# Tuning a minibinder against an actinomycete C1A peptidase

The target was a peptidase C1A papain C-terminal domain-containing protein from Actinomycetes, and the sequence used may cover just one domain of it. The site was formed mostly by helices and loops, with both hydrophobic and charged side chains on offer to a helical minibinder of 93 residues.

Target sequence: MGNRGLVDSGFVYEKYEERPHPGMRLGRNQWLDGRSLSYMVENDAREMSGALDDQRWDRVLPILDQGQLGSCTGNAGAGALGTQPFYDAVGHAVLPAGDAAAAQAFAVQLYADATVADGYSGTYPPDDTGSSGLAVCKVLKSRGVIAGYRWARSPYGLLRLLQKGPVLQGMPWYTAFFEPDADGFIDADPAWPGSGISGGHEVEAVGVEIDSADAFSSALIYANSWGTGWGDAGYFRMRLRTYERLTGVDLKQFVV

Starting binder: DKKEIFFSFLKLQYIIQILEENIKYKKELEKKKDNKDAKKELKKLKKDLKKQFKLFNEISKEFLKLYEKYGKGYERYQKMIKKIKKFLKEIFK

A model of the two together, with the target as the first chain:
Amino acid sequence: MGNRGLVDSGFVYEKYEERPHPGMRLGRNQWLDGRSLSYMVENDAREMSGALDDQRWDRVLPILDQGQLGSCTGNAGAGALGTQPFYDAVGHAVLPAGDAAAAQAFAVQLYADATVADGYSGTYPPDDTGSSGLAVCKVLKSRGVIAGYRWARSPYGLLRLLQKGPVLQGMPWYTAFFEPDADGFIDADPAWPGSGISGGHEVEAVGVEIDSADAFSSALIYANSWGTGWGDAGYFRMRLRTYERLTGVDLKQFVV
Amino acid sequence: DKKEIFFSFLKLQYIIQILEENIKYKKELEKKKDNKDAKKELKKLKKDLKKQFKLFNEISKEFLKLYEKYGKGYERYQKMIKKIKKFLKEIFK
């Protein structure tokens, strides 16, 4: 990182120490451009207006399972490539969506390449120390799979991005989040903020159900990578108010 | 309707967050005396902050207009926004 000079200090670095949870592995560290969300605002002021509606993006790729590997960044990237509109646009050409084992191998290779591209020491294999969603986006861009990516952090930014497609979301993962309720909500226990952070996770936001009476009660919908036996057939939900309370979050959306 | 007020509020939070982060970044760049890259980045950041301040004024005006029509506590938000504008004007001098 020495070649980035003063602007290198503009990269945000935060490692998330993972507490062991066999079969529900994490693997996200925060590594992102240190510049503000000004790219989002400056690049498209017209996106700051317009309707915000219910949205659910159709995931062609089955829910994957990380197993014992901290590959969540690669799994979220593969998930987004396997979700419309990105699947038809670019993912169909590179992602073996009809073969779950091959798709997981693709996700693992994406994670491995991300560990080489990120600003942290340790590369997989053999070092399973996680990576970042930004590194995954950079790898996909360097392969020519995507043309670029957008950046955001705010609750409003997430809602705007979800109107156009799925979103890669890096976040702290609280211990309470391992046990969603019957509807898939990871934040159903109001004591979740006191449960402590078990690590950093990268997930795919695939939709939102807007609550017209209280926007903060709107449900965000995510695809996880712990198999179909976890959550709501491998998916989970959280309230927009929970997203607003989280720190250390970051959003990336493919440009294709 | 209520949905428009809530989304206008989220938009306001968004622009305030961007301004806060860029002001912090500006302070960090200003600590780097005599660094050519820092001076170049600072010039670019000042242009971005000017655009973001203009956008904040537009978003806050829209929010207050919606809130005056449909919301409670308009006076509190009007005072809050005035304080933020005053603070931002001091920073951009």
């Amino acid at each position: 990182m020495g070649n980035r000079g003063l602007v290198d200090s503009g990269f945000v670095y935060e490692k998330y120490e993972e507490r062991p949870h066999p079969g529900m592995r994490l693997g996200r560290n925060q590594w992102l451009d240190g510049r503000s969300l000004s790219y989002m605002v400056e690049n498209d002021a017209r996106e700051m207006s317009g309707a915000l509606d219910d949205q659910r993006w159709d995931r062609v790729l089955p829910i994957l399972d990380q197993g014992q590997l901290g590959s969540c960044t690669g799994n979220a990237g593969a998930g987004a490539l396997g979700t419309q509109p990105f699947y038809d646009a670019v993912g169909h050409a590179v992602l073996p969506a009809g073969d779950a084992a091959a798709a997981q191998a693709f996700a693992v290779q994406l994670y491995a390449d991300a560990t080489v591209a990120d600003g942290y020491s340790g590369t997989y294999p053999p070092d399973d120390t996680g990576s970042s969603g930004l590194a995954v986006c950079k790898v996909l861009k360097s392969r020519g799979v995507i043309a670029g990516y957008r950046w955001a952090r705010s609750p409003y930014g997430l809602l705007r991005l979800l109107q156009k497609g799925p979103v890669l979301q890096g976040m702290p993962w609280y211990t309470a989040f391992f046990e969603p309720d019957a509807d898939g909500f990871i934040d159903a226990d109001p004591a979740w903020p006191g449960s402590g952070i078990s690590g950093g996770h990268e997930v795919e936001a695939v939709g939102v159900e807007i609550d017209s009476a209280d926007a903060f009660s709107s449900a965000l919908i995510y695809a996880n990578s712990w198999g179909t036996g976890w959550g709501d057939a491998g998916y989970f939900r959280m309230r927009l108010r929970t997203y607003e309370r989280l720190t250390g979050v970051d959003l990336k959306q493919f440009v294709v | 309707d209520k949905k428009e007020i809530f989304f206008s509020f989220l938009k306001l939070q968004y622009i305030i967050q961007i301004l806060e982060e860029n002001i912090k970044y500006k302070k960090e760049l200003e600590k780097k005396k005599d660094n050519k890259d820092a001076k170049k980045e600072l010039k670019k950041l000042k242009k971005d902050l000017k655009k973001q301040f203009k956008l904040f004024n537009e978003i806050s005006k829209e929010f207050l207009k919606l809130y005056e029509k449909y919301g409670k506590g308009y006076e509190r938000y009007q005072k809050m926004i005035k304080k933020i504008k005053k603070f931002l004007k001091e920073i951009f001098k």

All structures and binding effects here were computed, and none was measured.

In the starting model, the binder's first helix made most of the contacts. Its F6, F7 and L10 lay against a largely hydrophobic patch that included target L52, Y156, L159, I210, A215 and F216. Further along, binder K11 and Y14 met target M48, binder Q13 hydrogen-bonded to target E244, and binder E21 formed a salt bridge with target R153. In each round, a script mutated the best binder so far, called the parent sequence below.

## The start of helix 1 and the edge of helix 2

Round 1 combined F6->K, Q13->V and K51->R, and the variant was predicted to bind far worse. In the parent sequence, F6 rested against target A215, Q13 hydrogen-bonded to target E244, and K51 only grazed target E42. The variant could not be placed reliably on the target, so its contacts were unknown. Losing both a hydrophobic contact and a hydrogen bond was a plausible cause, but this round could not separate the mutations.

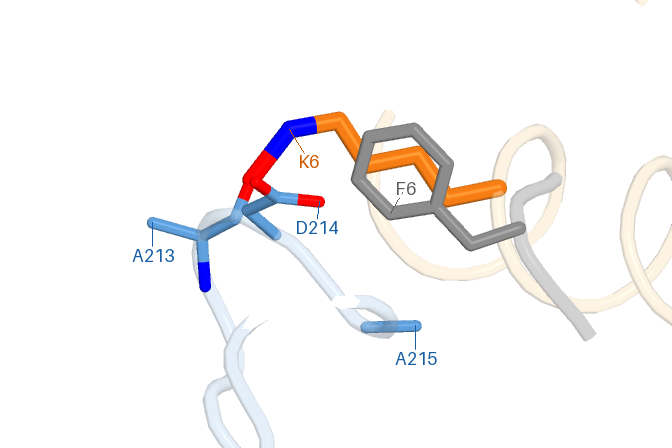
Binder F6->K beside target A213, D214 and A215, with the old side chain gray, the new one orange and target residues blue. In every panel, a dashed line is a polar contact in that particular model; the text counts only contacts that most of the models share.

Round 2 tried K44->Q in helix 2, and predicted binding stayed about the same. The lysine had brushed target R35, while the glutamine found no lasting partner. Binder Y25 and Q52 picked up contacts with target G34 and V41, respectively, without a net benefit, and the mutation was not kept.

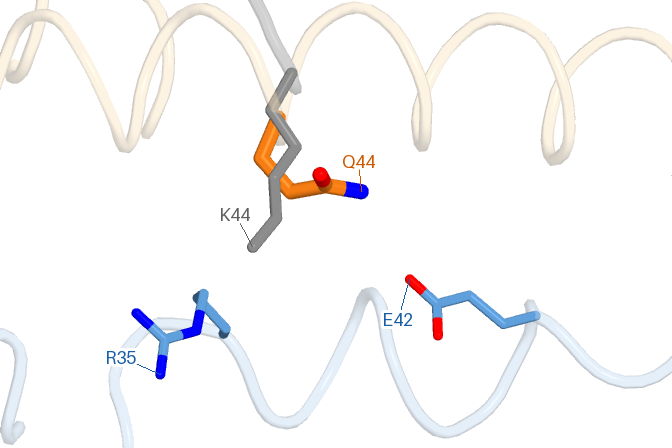
Binder K44->Q with target R35 and E42.

With F6->K alone, the round 3 variant was predicted to bind worse. The phenyl ring had covered target A215, and with lysine there the model settled on no dependable arrangement. A charged side chain was probably a poor substitute against that small nonpolar surface, even with target D214 nearby. The drop was smaller than in round 1, suggesting that at least one of the other mutations had also done harm there.

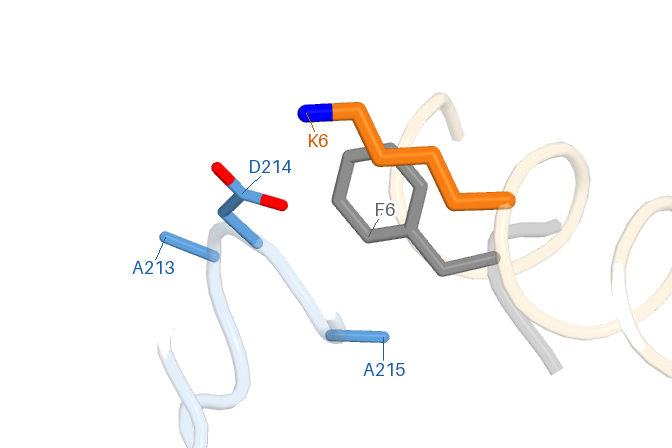
Binder F6->K with target A213, D214 and A215.

K2->L, in round 4, made no real difference to predicted binding. K2 had made only glancing contact with target S212, and leucine held no steady contact. The binder shifted, bringing its L10, Y25 and R76 against target P155, G10 and F216, respectively, while its F7 left target A215. The parent sequence stayed as it was.

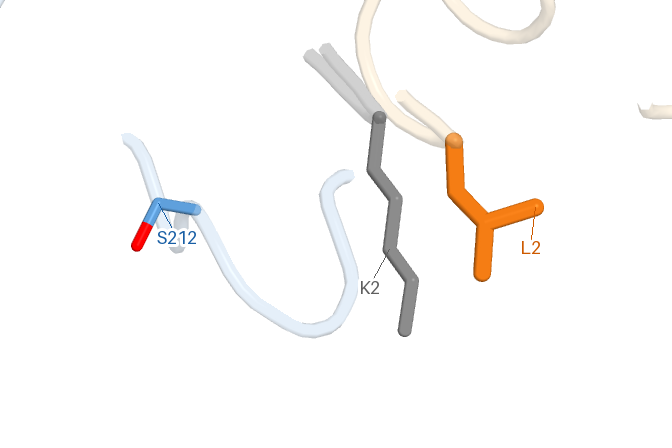
Binder K2->L near target S212.

## The middle of helix 1, around target Y156

Round 5 introduced L10->W, which was predicted to bind worse. The leucine had nestled against the rings of target Y156 and F216, whereas the tryptophan variant had no trustworthy placement. The much larger indole may not have fitted the space beside those rings.

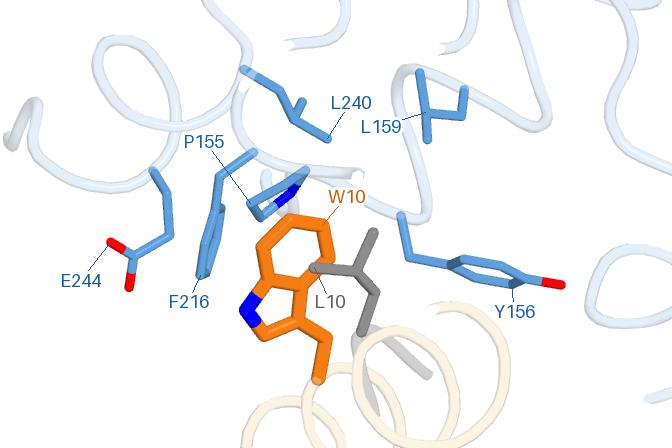
Binder L10->W among target P155, Y156, L159, F216, L240 and E244.

The K11->N variant of round 6 was also predicted to bind worse. K11 had lain along target M48 and Y156 and donated a hydrogen bond to the M48 backbone. The new complex was too uncertain to read, but asparagine probably lacked the length to supply both the nonpolar contact and the hydrogen bond.

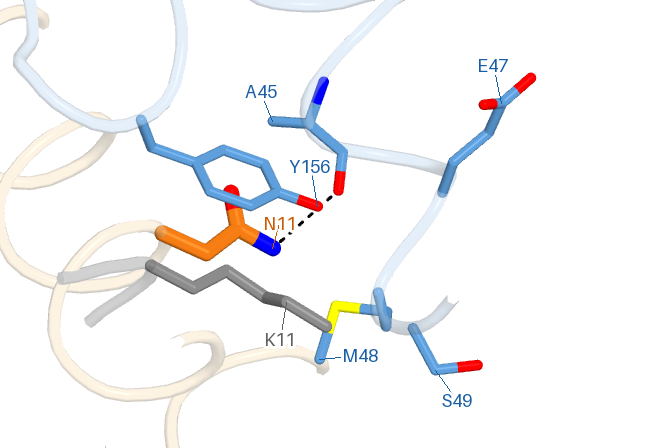
Binder K11->N with target A45, E47, M48, S49 and Y156.

Round 7 brought L10->V, I18->L and L29->E together, and the result was predicted to bind far worse. Beforehand, L10 had contacted target Y156 and F216, I18 had skimmed target V41, and L29 had no regular partner on the target. No reliable binding mode emerged afterward. Valine is shorter than leucine and less suited to a helix, so position 10 may have needed leucine's particular size and shape, though the other mutations could have contributed.

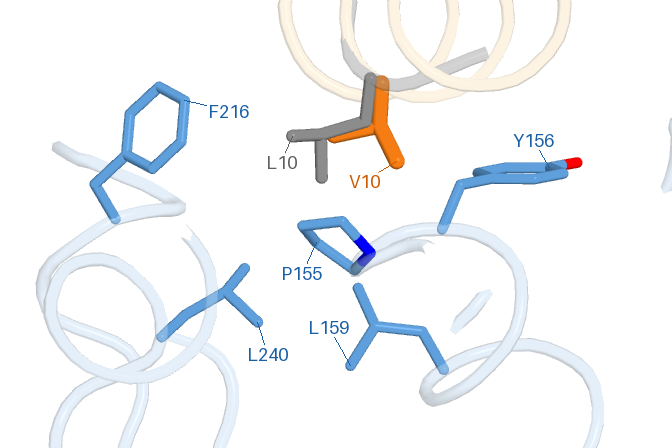
Binder L10->V, with the variant overlaid on the earlier design's pose, beside target P155, Y156, L159, F216 and L240.

Round 8 made Y14->H, and this variant was predicted to bind far better. Tyrosine had leaned on target M40, V41, M48 and S154. Histidine instead hydrogen-bonded to target S154 and sat against both S154 and Y156. The binder moved, so that its Q13 met target P155 and its Q17 hydrogen-bonded to the target S154 backbone, while its F7 drew away from target L159, I210 and A215. The smaller polar ring seemingly let the helix settle where those hydrogen bonds could form. This variant became the parent sequence.

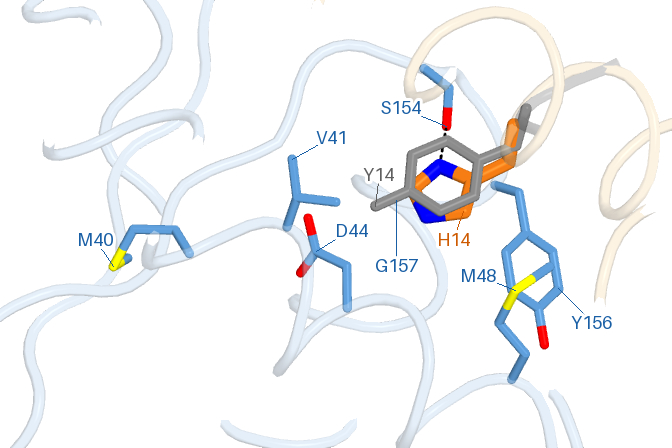
Binder Y14->H with target M40, V41, D44, M48, S154, Y156 and G157.

## Contacts with target R35 and E244

After E41->A in round 9, the binder was predicted to bind about as well as before. The helix 2 glutamate had rested against target R35, and alanine gave up that contact. Despite the opposite charges, the pairing apparently contributed little. The mutation was not carried forward.

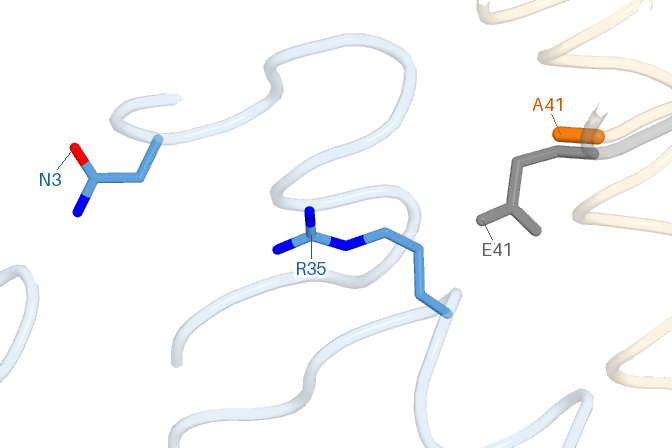
Binder E41->A with target N3 and R35.

Round 10 tested Q13->L, which was predicted to bind far worse. Glutamine had touched target P155 and hydrogen-bonded to target E244, but leucine scarcely reached E244. The binder shifted, its Q17 lost hold of target S154, and its Y25 left target G34. A leucine side chain cannot donate a hydrogen bond to a carboxylate, so Q13 likely served as a polar anchor. That reading also fitted round 1, which included valine at this position.

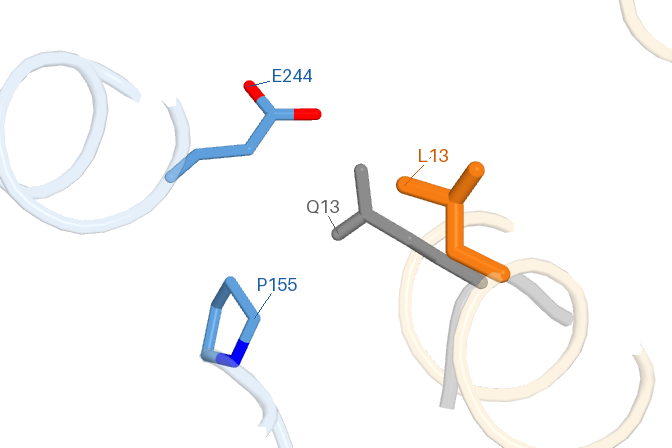
Binder Q13->L with target P155 and E244.

## The hydrophobic patch around target A215

F7->W, the mutation in round 11, gave a design predicted to bind better. In the parent sequence, F7 contacted only target L52. Tryptophan kept that contact and reached target L159, I210 and A215, recovering the surface given up in round 8. Its larger ring probably bridged the gap left when the helix moved. Binder E41 lost its contact with target R35, which had already looked dispensable, and W7 joined H14 in the parent sequence.

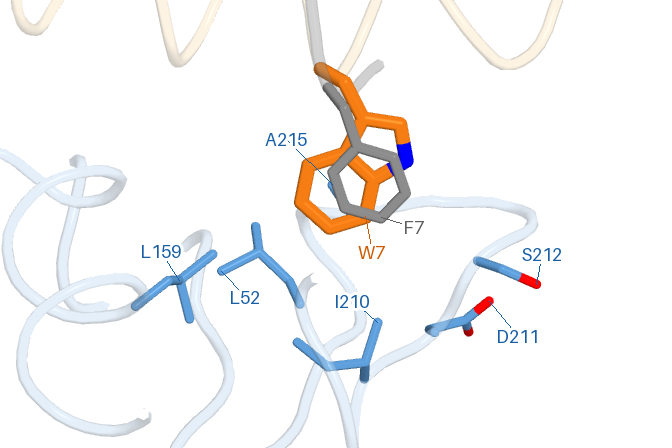
Binder F7->W with target L52, L159, I210, D211, S212 and A215.

Round 12 combined F6->M, L45->V and L55->V, and the variant was predicted to bind better. F6 had by then been lying against target A213, D214 and F216, whereas methionine met D214 and A215. Unlike the earlier lysine, it kept the position nonpolar. In helix 2, binder position 55 traded target M48 for N43, D44 and A45, while position 45 had no stable target contact before or after. Binder E21 also gained target W151, and binder N22 and Y25 reached target L37. No single mutation could be credited, and all three were carried forward.

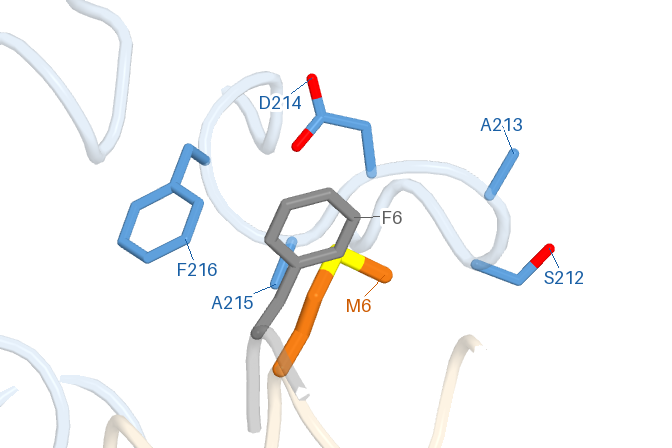
Binder F6->M with target S212, A213, D214, A215 and F216.

## The rim of the interface

Round 13 placed N35->D in a binder loop, leaving predicted binding essentially unchanged. Neither residue engaged the target consistently, so the added charge presumably had little to act on. The parent sequence was retained.

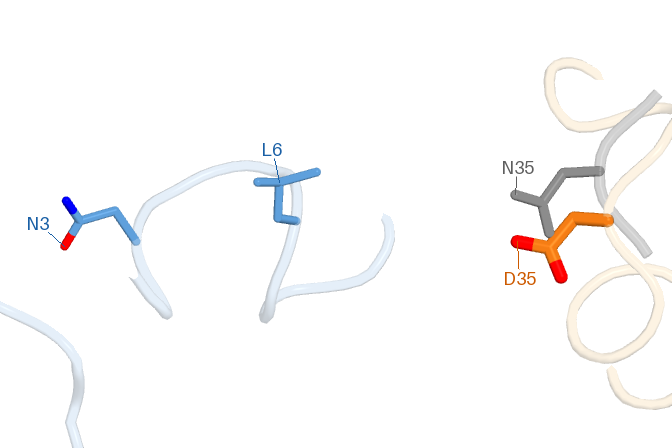
Binder N35->D with target N3 and L6.

In round 14, E41->F was predicted to bind much like the parent sequence. The glutamate had only just reached target R35, and phenylalanine lay against target V7 instead. Binder K24 gained target F11, but binder E21 lost target W151. These changes may have offset one another, and the mutation was dropped.

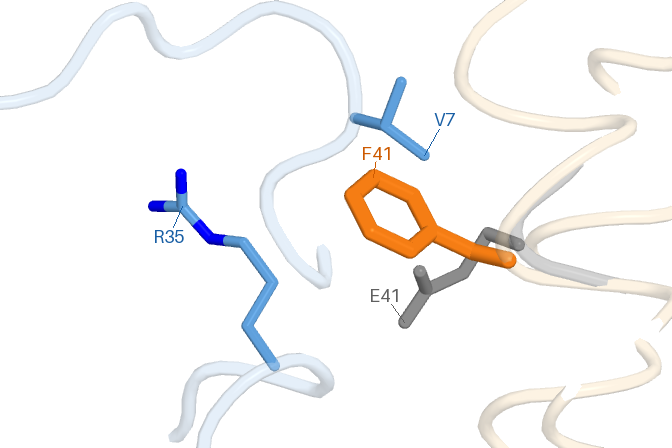
Binder E41->F with target V7 and R35.

Round 15 tried F9->Y, again with no appreciable change in predicted binding. Tyrosine preserved the ring contact with target F216 and added a hydrogen bond to target E244. Meanwhile, binder H14 lost a hydrogen bond to the target V41 backbone, and binder V55 parted from target D44. The new bond may have only balanced those losses and the cost of shedding water, and F9 stayed.

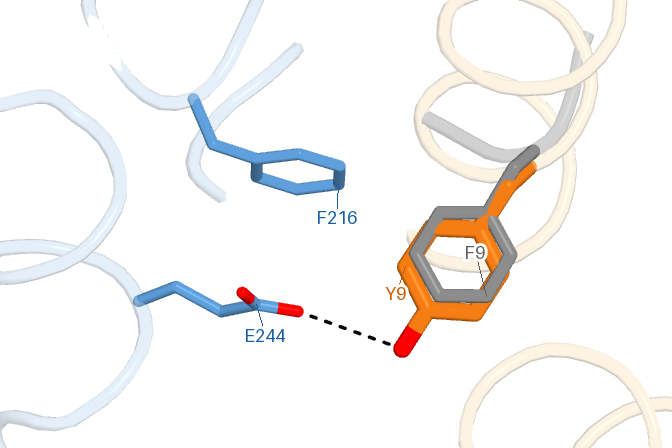
Binder F9->Y with target F216 and E244.

## The interface as a whole

The best design came from round 12 and carried F6->M, F7->W, Y14->H, L45->V and L55->V. It was predicted to bind far better than the starting binder, and its interface was modelled with confidence.

Final binder: DKKEIMWSFLKLQHIIQILEENIKYKKELEKKKDNKDAKKELKKVKKDLKKQFKVFNEISKEFLKLYEKYGKGYERYQKMIKKIKKFLKEIFK

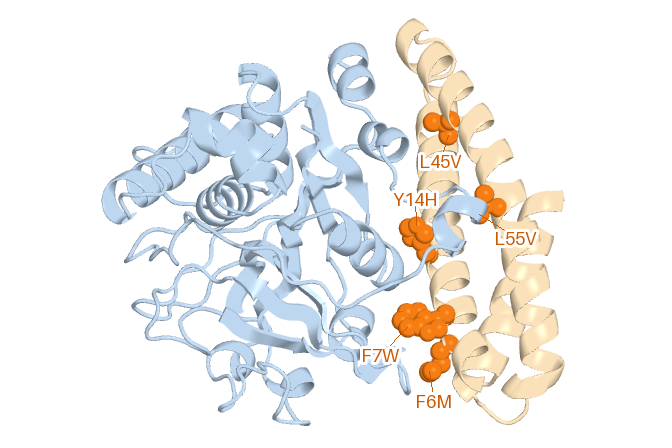
The whole final complex, with the target pale blue, the binder pale orange and side chains that differ from the start as orange spheres.

The predictions favored an interface carried by helix 1, beginning with a hydrophobic stretch. That meant a large aromatic at binder position 7 for target L52, L159, I210 and A215, leucine at 10 against target Y156 and F216, and a nonpolar residue at 6. Further along they favored polar side chains of suitable reach: lysine at 11 for the target M48 backbone, glutamine at 13 for target E244, and histidine at 14 for target S154. Binder Q17 and E21 supported this face at target S154 and R153, though neither was varied.

The changes to avoid, by these predictions, were lysine at binder position 6, much more bulk at 10, a short side chain at 11 and a hydrophobic residue at 13. The mutations tried at positions 2, 9, 35, 41 and 44 offered no clear gain, even when they added contacts.